Building an antibody onto a DUF424 family protein: which side chains suit the site?

How does one antibody surface satisfy a site that is greasy in one place and charged or polar in the next? The target is a DUF424 family protein from a Woesearchaeota archaeon. One of its helices offers K53 and Q56 alongside L54 and I57, a strand offers I6, and loops offer small A11 and the exposed V97. A binder here has to match oil with oil and charge with charge.

Everything that follows, structures and verdicts alike, is computed; no affinity has been measured. H: and L: mark the binder's heavy and light chains, each numbered sequentially from its first residue, and residues without a prefix belong to the target. The parent is the running best, and only a variant predicted to beat it replaces it.

Target sequence: MFYYKIHESHAGYLIAACDKSICGKTLKSKGLEFHVNPRFYKDKTASPTQMKKLLQIASSANLIGKDVVQLAVDLGLIDKENVIKIQGIPHAQVVVVQL

Starting binder, the first parent: VH: EVQLQESGPSLVKPSQTLSLTCSVTGDSVDDHPWSWIRKFPGNKLEYMGYIVLEDLSIYHPSLKSRISITRDTSKNQYYLQLNSVTTEDTATYYCARFGLEYWGQGTSVTVSS VL: DIVLTQSPATLSVTPGDSVSLSCRASQSVYSHLHWYQQKSHESPRLLIKYASTLLSGIPSRFSGSGSGTDFTLSINSVETEDFGMYFCQQDYGTPQTFGGGTKLEIK

Computed backbone of the complex, before any changes:
């Protein structure tokens, strides 16, 4: 289960999503503090099947969490080389429909 | 093979509600977002909107106050409801999978007294 | 709304001719521009996605080019089955929009 929030703009939809277990936490790595901010990531919940449908409409995505990032990798939406880790937690930002 | 088929009335009176059904075979309606598009007399196409989740549909701003797109996964169907129609809603209505690679054959709807 | 302007409105040609159809967007859509064919009494058929990517099963005489605001669909050596309407469509902005179409007809 994931939390997500859709951010609408003229450029389309940005899907912000995170694993439910890490929402609201602050992750720390080498002087970096990353806050999994509920205002950015948390509006509604989604199953993996629902997240797959959401990612089909996205122009871009901001993903944090082992499971949500793995889902996007399995869908071919991100290259593993563009995934960074913060406190061992995968994070990726992708342009889903831009070639 | 994915196939889509529209069904519903061909004639609707002004101020009534237009209700259309899209029946899907060869795919699950729960696996993708699904769209409604219409073509007006004069060959103008309008993207009306699409359903993503049970509680998430995206609509053309000009239709948002009177359109509803819903689905029934048990029947493998999704639906268009357009309220308060006028003669300007006369068009051929198409259902399509979100990526627009698969379309129904279209159904002609006339709004007339 | 992003307006797509197609030109010419009608293009009359003889089978064997090569043609180019134009689609111009009112603002940049990058490569988020797609081309459809619609023959009489048929539904639209997706030919080209993302400006230049030909869908499987579409003849290689079709090609697409462009980015930003100016896009072209080219048909090399038109065949009799190619006559009909051609539409461009963008899905970069909301709402998604279609062009007004180009009718390809026999001379």
């Amino acid at each position: 289960m994931f939390y997500y929030k859709i951010h609408e703009s003229h450029a389309g939809y940005l899907i912000a999503a995170c694993d439910k277990s890490i929402c609201g936490k602050t992750l720390k790595s080498k002087g970096l503090e990353f806050h999994v901010n509920p205002r950015f990531y948390k509006d509604k919940t989604a199953s993996p099947t629902q997240m797959k449908k959401l990612l089909q409409i996205a122009s871009s995505a901001n993903l944090i969490g082992k499971d949500v990032v793995q889902l996007a990798v399995d869908l071919g939406l991100i290259d593993k080389e563009n995934v960074i880790k913060i406190q061992g937690i995968p994070h990726a930002q992708v342009v889903v429909v831009q070639l | 093979e994915v196939q889509l088929q529209e069904s519903g009335p061909s004639l609707v009176k002004p101020s009534q509600t237009l209700s259309l059904t899209c029946s899907v075979t060869g795919d699950s309606v729960d696996d993708h977002p699904w769209s409604w598009i219409r073509k007006f007399p004069g060959n103008k196409l309008e993207y009306m909107g699409y359903i993503v989740l049970e509680d998430l549909s995206i609509y053309h701003p000009s239709l948002k106050s009177r359109i509803s797109i819903t689905r029934d996964t048990s029947k493998n169907q999704y639906y268009l409801q357009l309220n308060s129609v006028t003669t300007e809603d006369t068009a051929t209505y198409y259902c399509a999978r979100f990526g627009l690679e698969y379309w129904g054959q279209g159904t002609s709807v006339t709004v007339s007294s | 709304d992003i307006v797509l302007t197609q030109s010419p409105a009608t293009l009359s040609v003889t089978p064997g001719d090569s043609v180019s159809l134009s689609c111009r967007a009112s603002q940049s859509v990058y490569s988020h521009l797609h081309w459809y064919q619609q023959k009489s009494h048929e539904s639209p058929r997706l030919l080209i996605k993302y400006a230049s990517t030909l869908l499987s099963g579409i003849p290689s005489r079709f090609s697409g080019s462009g980015s930003g605001t100016d896009f072209t669909l080219s048909i090399n050596s038109v065949e009799t089955e190619d006559f009909g309407m051609y539409f461009c469509q963008q899905d970069y902005g909301t709402p998604q929009t279609f062009g007004g179409g180009t009718k390809l007809e026999i001379k």

In the starting model, H:D30 forms a salt bridge with K53, and H:H32 hydrogen-bonds to Q56. H:P33, H:Y50, H:V52, H:L53 and H:F98 cover the helix, while H:L56 rests on I6. On the light chain, L:H32 and L:Y50 lie against V97, and L:Y92 against A11.

Q: Would you expect H:P33→D, H:V52→K, L:G93→A and L:T94→V, made together, to help this binder engage the target?

A: No, the prediction is that they hinder it severely, and the parent stays. H:P33 covers Q56 and I57, and H:V52 covers K53, L54 and I57; the light-chain pair does little. The variant has no dependable modelled pose. Charged side chains probably suit this greasy patch poorly, though four replacements share the blame.

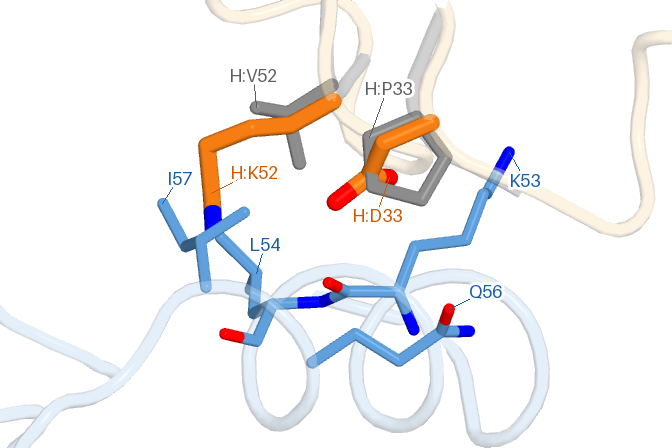
H:V52→K and H:P33→D laid onto the earlier pose, near K53, L54, Q56 and I57; old side chains are gray, new ones orange, target residues blue. Each close-up shows one of several predicted models, with close polar atoms joined by dashes; the text goes by what most predictions agree on, which may be fewer bonds.

Q: Is H:L56→I likely to make the binder stickier toward the target?

A: No, it is predicted to be less sticky, so the parent keeps H:L56. That leucine, in the second heavy-chain loop, rests on I6. Isoleucine is just as greasy, so its different shape may be what matters, but without a trustworthy pose the new contacts can't be checked.

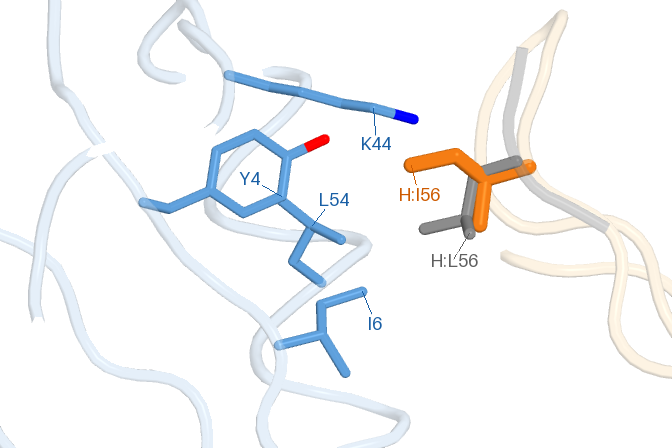
H:L56→I, with Y4, I6, K44 and L54 of the target.

Q: Is the variant with H:V52→I, L:H32→N and L:Y92→F worse at binding the target than the running best?

A: Yes, it is predicted to be worse, and the parent is unchanged. Before the change, H:V52 sits on K53, L54 and I57, L:H32 on V97, and L:Y92 on A11. The model can't place the variant reliably, and with three replacements at once, none can be singled out.

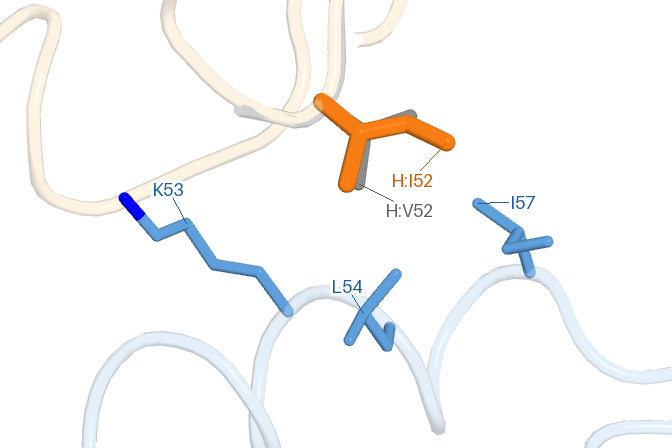
H:V52→I, with K53, L54 and I57 of the target.

Q: Would you expect L:T94→Q to help this binder engage the target?

A: Yes, it is predicted to help, and glutamine joins the parent. In the third light-chain loop, L:T94 only grazes E8 and Y13. L:Q94 lies firmly against Y13, probably because its longer side chain reaches farther.

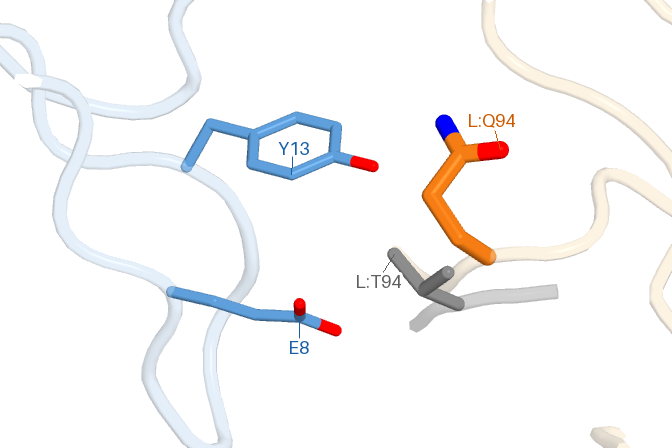
L:T94→Q, with E8 and Y13 of the target.

Q: Are H:H32→L, H:E101→I and L:Y92→W, made together, likely to make the binder stickier toward the target?

A: No, the variant is predicted to be far less sticky, and the parent stands. H:H32 hydrogen-bonds to Q56, L:Y92 sits on A11, and H:E101 has no steady contact. Leucine's side chain cannot hydrogen-bond, which may contribute, but the pose is unreliable and the replacements aren't separated.

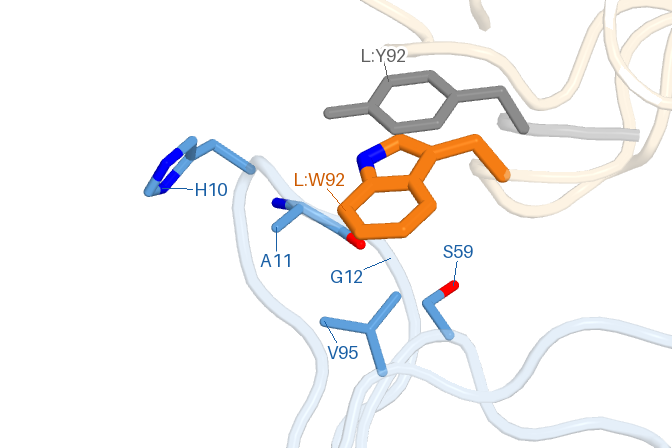
L:Y92→W, with H10, A11, G12, S59 and V95 of the target.

Q: Is the variant with H:L53→W, H:I58→Y and L:D91→Y worse at binding the target than the running best?

A: Yes, it is predicted to be worse, so none of the three is kept. H:W53 still covers Q50, K53 and L54, as leucine did, and L:Y91 gains a contact with Q98. Against that, H:Y58 only brushes Y13, where H:I58 had sat firmly, H:V52 loses L54, and the backbone hydrogen bond from H:D31 to Q56 disappears. Those losses may outweigh the gain.

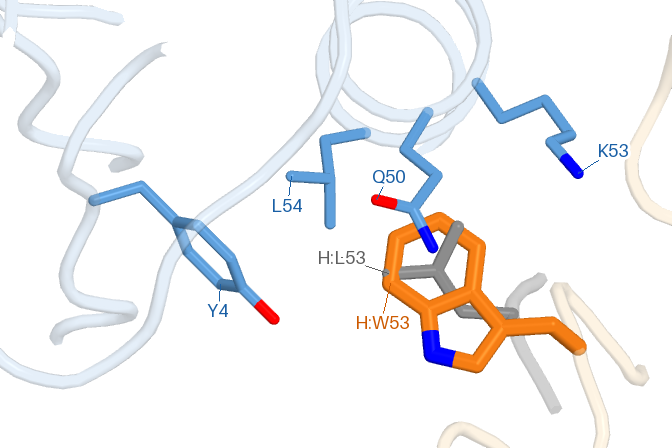
H:L53→W, with Y4, Q50, K53 and L54 of the target.

Q: Would you expect L:Y92→F to help this binder engage the target?

A: Yes, it is predicted to help, and phenylalanine enters the parent. Both rings sit on A11; the replacement simply removes a hydroxyl. A wholly nonpolar ring may suit alanine better. The gain comes even though H:L56 loses its firm contact with I6.

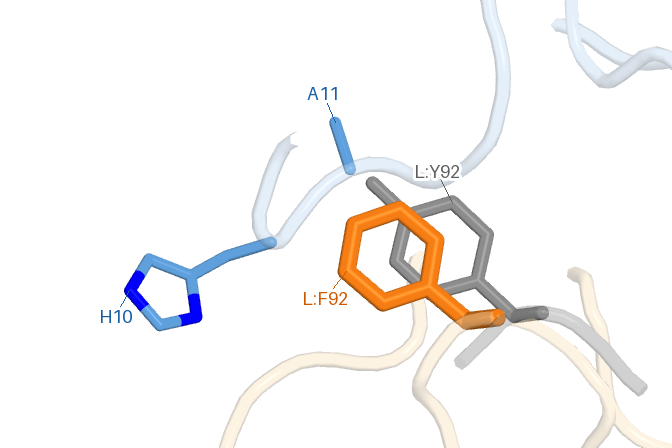
L:Y92→F, with H10 and A11 of the target.

Q: Is H:L56→H likely to make the binder stickier toward the target?

A: No, it is predicted to be far less sticky, and leucine stays. H:L56 now makes only light contact with I6 and L54, so lost contact alone hardly explains so large a drop. Histidine is more polar, which may fit poorly beside these greasy residues, but the variant's pose is not dependable.

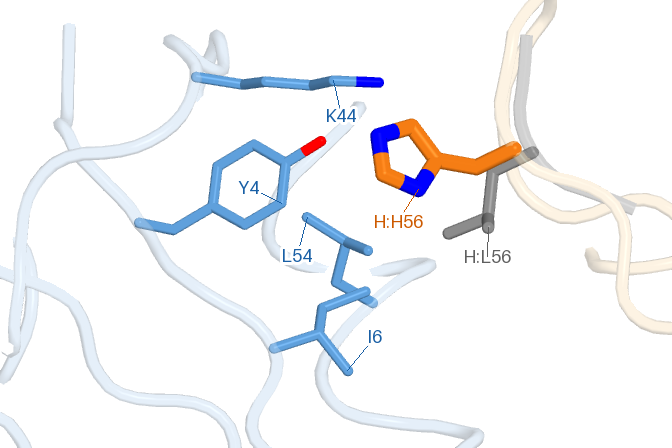
H:L56→H, with Y4, I6, K44 and L54 of the target.

Q: Is the L:Q96→Y variant worse at binding the target than the running best?

A: No, it is predicted to be about equivalent, so the parent keeps L:Q96. Glutamine has no steady contact here, and tyrosine just grazes I57. Elsewhere, H:P33 reaches K53, H:L56 returns to I6, and the L:H32 side chain hydrogen-bonds to the backbone of V97, while H:D31 and H:H32 lose their hydrogen bonds to Q56. Gains and losses may roughly cancel.

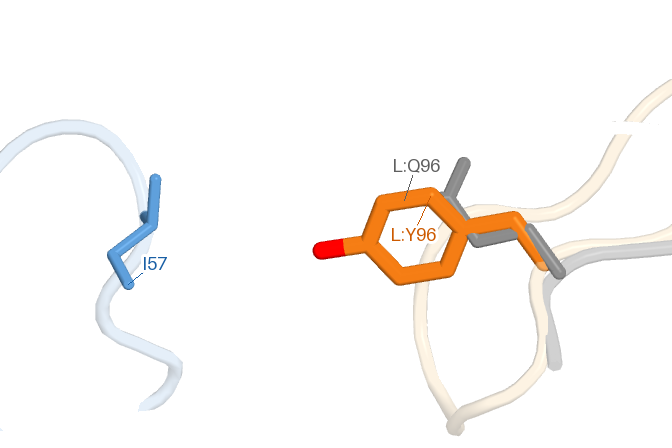
L:Q96→Y, with I57 of the target.

Q: Would you expect H:L53→P to help this binder engage the target?

A: No, it is predicted to hinder engagement severely, and leucine remains. H:L53 covers Q50, K53 and L54. Proline's compact, rigid ring probably cannot cover them as well, though the variant has no reliable pose to confirm it.

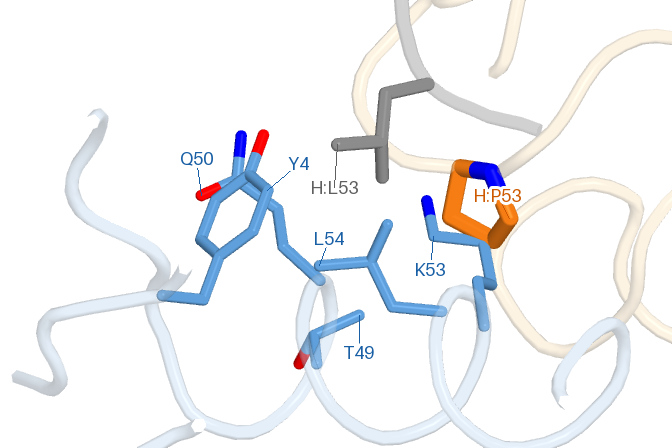
H:L53→P laid onto the earlier pose, with Y4, T49, Q50, K53 and L54 of the target.

Q: Are H:G99→N, L:H32→N, L:F92→L and L:Q96→Y, made together, likely to make the binder stickier toward the target?

A: Yes, the variant is predicted to be stickier, and all four replacements enter the parent. L:L92 touches G12 as well as A11, where phenylalanine touched A11 alone, and L:Y30 now meets A11 too. L:N32 gives up the contact with V97, L:Y96 grazes I57, and H:N99 touches nothing steadily. The fuller cover over A11 and G12 may help, but the four are not separated.

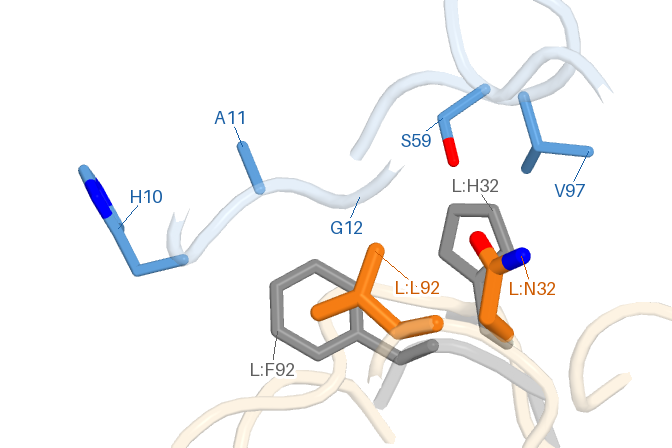
L:F92→L and L:H32→N, with H10, A11, G12, S59 and V97 of the target.

Q: Is the H:V29→I variant worse at binding the target than the running best?

A: Yes, it is predicted to be worse, and valine stays. Neither residue has a steady target contact. The one recorded loss is distant, L:Y30 leaving L99, and the contacts don't really explain the result.

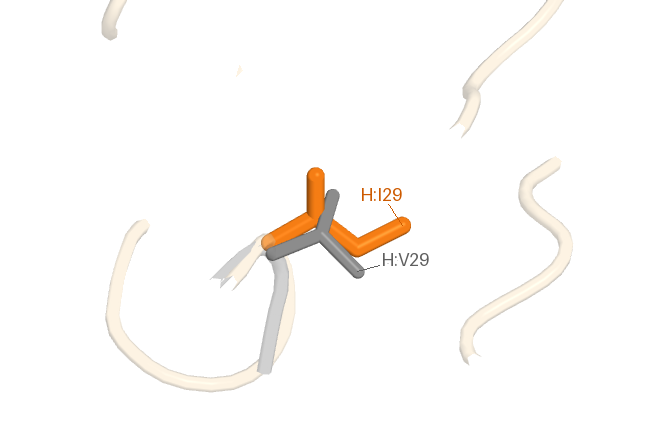
H:V29→I, with no target residue close enough to be drawn.

Q: Would you expect H:N99→G, L:N32→H and L:L92→Y, made together, to help this binder engage the target?

A: No, they are predicted to hinder it severely, so the parent stands. L:H32 regains V97, but L:Y92 also goes to V97, leaving the A11 and G12 that L:L92 covered, and L:Y30 loses A11. Uncovering that small-residue patch may be costly, though the three changes come as a set.

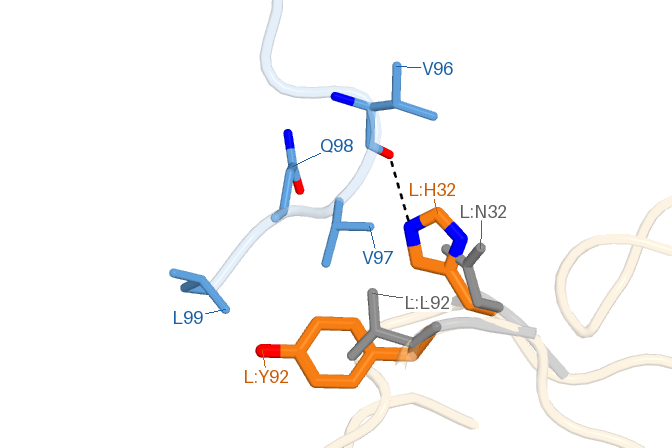
L:L92→Y and L:N32→H, the old binder laid onto the new pose, with V96, V97, Q98 and L99 of the target.

Q: Are H:D30→Y, H:L56→F and L:L92→Y, made together, likely to make the binder stickier toward the target?

A: No, the variant is predicted to be far less sticky, and the parent is unchanged. H:F56 gains broad contact with I6, Y13, L54 and I57, and H:D55 gains a salt bridge with K44. But H:Y30, now on T49, keeps only its backbone hydrogen bond to K53, H:D31 and H:H32 lose Q56, and L:Y92 merely grazes A11. Losing the aspartate's charge pairing with K53 may matter, but the set can't be divided.

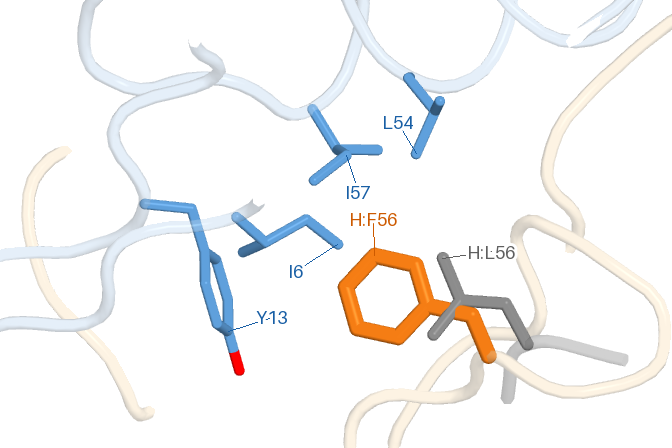
H:L56→F, with I6, Y13, L54 and I57 of the target.

Q: Is the variant with H:D31→N, L:L92→Y, L:Q94→K and L:P95→V worse at binding the target than the running best?

A: Yes, it is predicted to be far worse, and none is kept. L:K94 pairs with E8 and touches G12, but gives up Y13. L:Y92 keeps A11 and loses G12, while L:V95, like proline, touches nothing steadily. H:N31 and H:H32 lose their hydrogen bonds to Q56, H:P33 leaves I57, and L:Y30 leaves A11. One new salt bridge apparently does not repay all this.

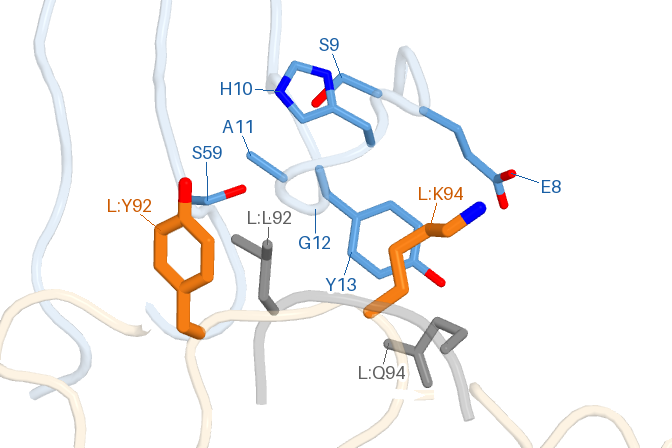
L:L92→Y and L:Q94→K, with E8, S9, H10, A11, G12, Y13 and S59 of the target.

Q: Would you expect H:L56→I, H:I58→G, L:L92→M and L:Y96→D, made together, to help this binder engage the target?

A: No, they are predicted to hinder it severely, and the parent remains. The modelled binder settles in a different place: H:I56 meets H7 and L14, H:G58 grazes H7, L:M92 brushes C23, G24, P38 and K42, and L:D96 pairs with R39. With the whole pose moved, no single replacement can be judged.

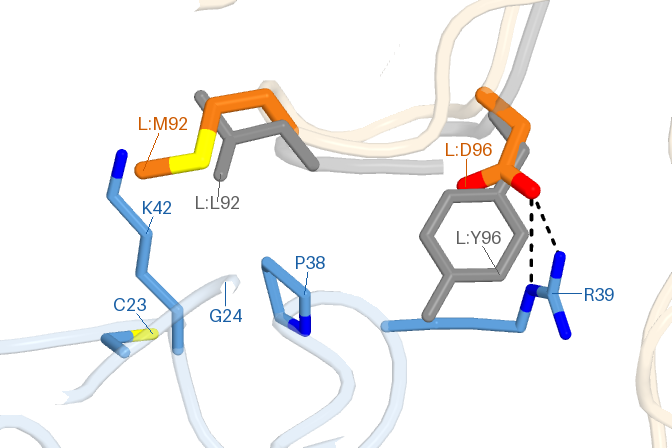
L:L92→M and L:Y96→D, the old binder laid onto the new pose, with C23, G24, P38, R39 and K42 of the target.

Q: Are L:Y30→P, L:Y50→F and L:D91→N, made together, likely to make the binder stickier toward the target?

A: Yes, the variant is predicted to be stickier, and all three replacements join the parent. L:P30 gives up A11 and L99, L:F50 trades V96 for Q98, and L:N91, like aspartate, has no steady contact. On balance contact is lost, so the contacts don't explain the gain, and no one replacement can claim it.

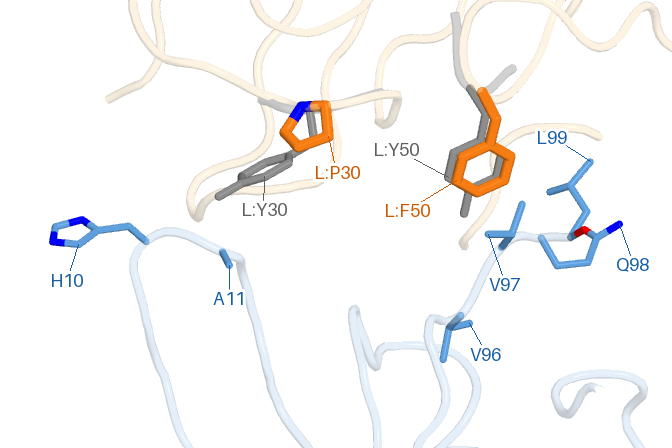
L:Y50→F and L:Y30→P, with H10, A11, V96, V97, Q98 and L99 of the target.

Q: Is the H:Y50→P variant worse at binding the target than the running best?

A: Yes, it is predicted to be far worse, and tyrosine stays. H:Y50 lies against I57, while proline makes no steady contact. Losing the large aromatic side chain probably uncovers that isoleucine.

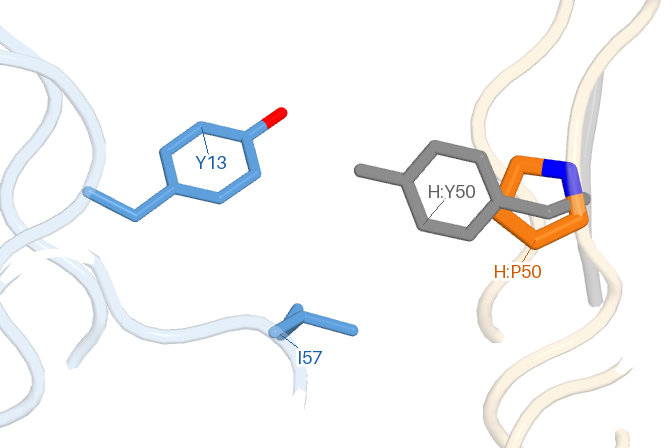
H:Y50→P, with Y13 and I57 of the target.

The overall best is therefore the parent that carries L:P30, L:N32, L:F50, L:N91, L:L92, L:Q94, L:Y96 and H:N99. It is predicted to be far better than the starting binder.

Final binder: VH: EVQLQESGPSLVKPSQTLSLTCSVTGDSVDDHPWSWIRKFPGNKLEYMGYIVLEDLSIYHPSLKSRISITRDTSKNQYYLQLNSVTTEDTATYYCARFNLEYWGQGTSVTVSS VL: DIVLTQSPATLSVTPGDSVSLSCRASQSVPSNLHWYQQKSHESPRLLIKFASTLLSGIPSRFSGSGSGTDFTLSINSVETEDFGMYFCQQNLGQPYTFGGGTKLEIK

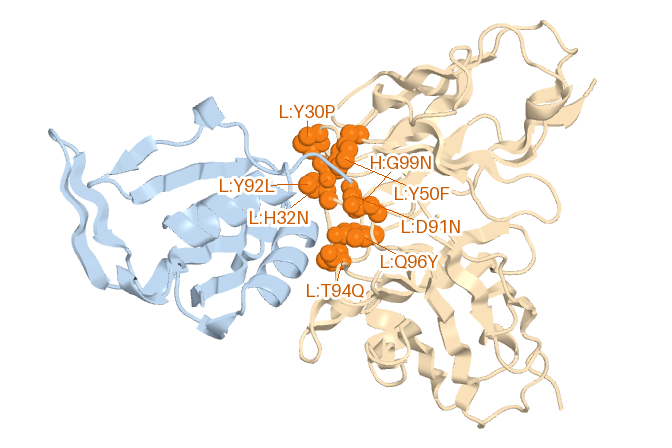
The whole final complex, target pale blue and binder pale orange, with side chains that differ from the start shown as orange spheres.

So what does this target want from a binder? The predictions favor a heavy chain that covers the helix with nonpolar and aromatic side chains: H:P33, H:Y50, H:V52, H:L53 and H:F98, with H:I58 on Y13. The clearest evidence is at H:Y50 and H:L53, where proline alone costs a great deal. H:F98 was never varied, and the replacements at H:P33, H:V52 and H:I58 came only in groups. H:L56 is worth keeping despite its slight contact, since isoleucine and histidine each do worse alone. H:V29 is also better left as it is, for reasons the contacts don't show.

Around that greasy core, the predictions favor an acid at H:D30 to pair with K53, and H:D31 and H:H32 to hydrogen-bond with Q56, though these too were changed only in groups.

On the light chain, L:92 favors a nonpolar side chain against A11: phenylalanine beats tyrosine on its own, and leucine arrives in a favorable group. At L:94, a neutral glutamine against Y13 is favored over threonine. L:F50 on Q98 belongs to a favorable group but remains unproven alone.

What should be avoided? The predictions advise against proline at H:50 or H:53, and against polar histidine at H:56. They also caution, less firmly, against charge at H:33 or H:52 and a return to tyrosine at L:92. New contacts, even a salt bridge, are no guarantee when the established ones give way.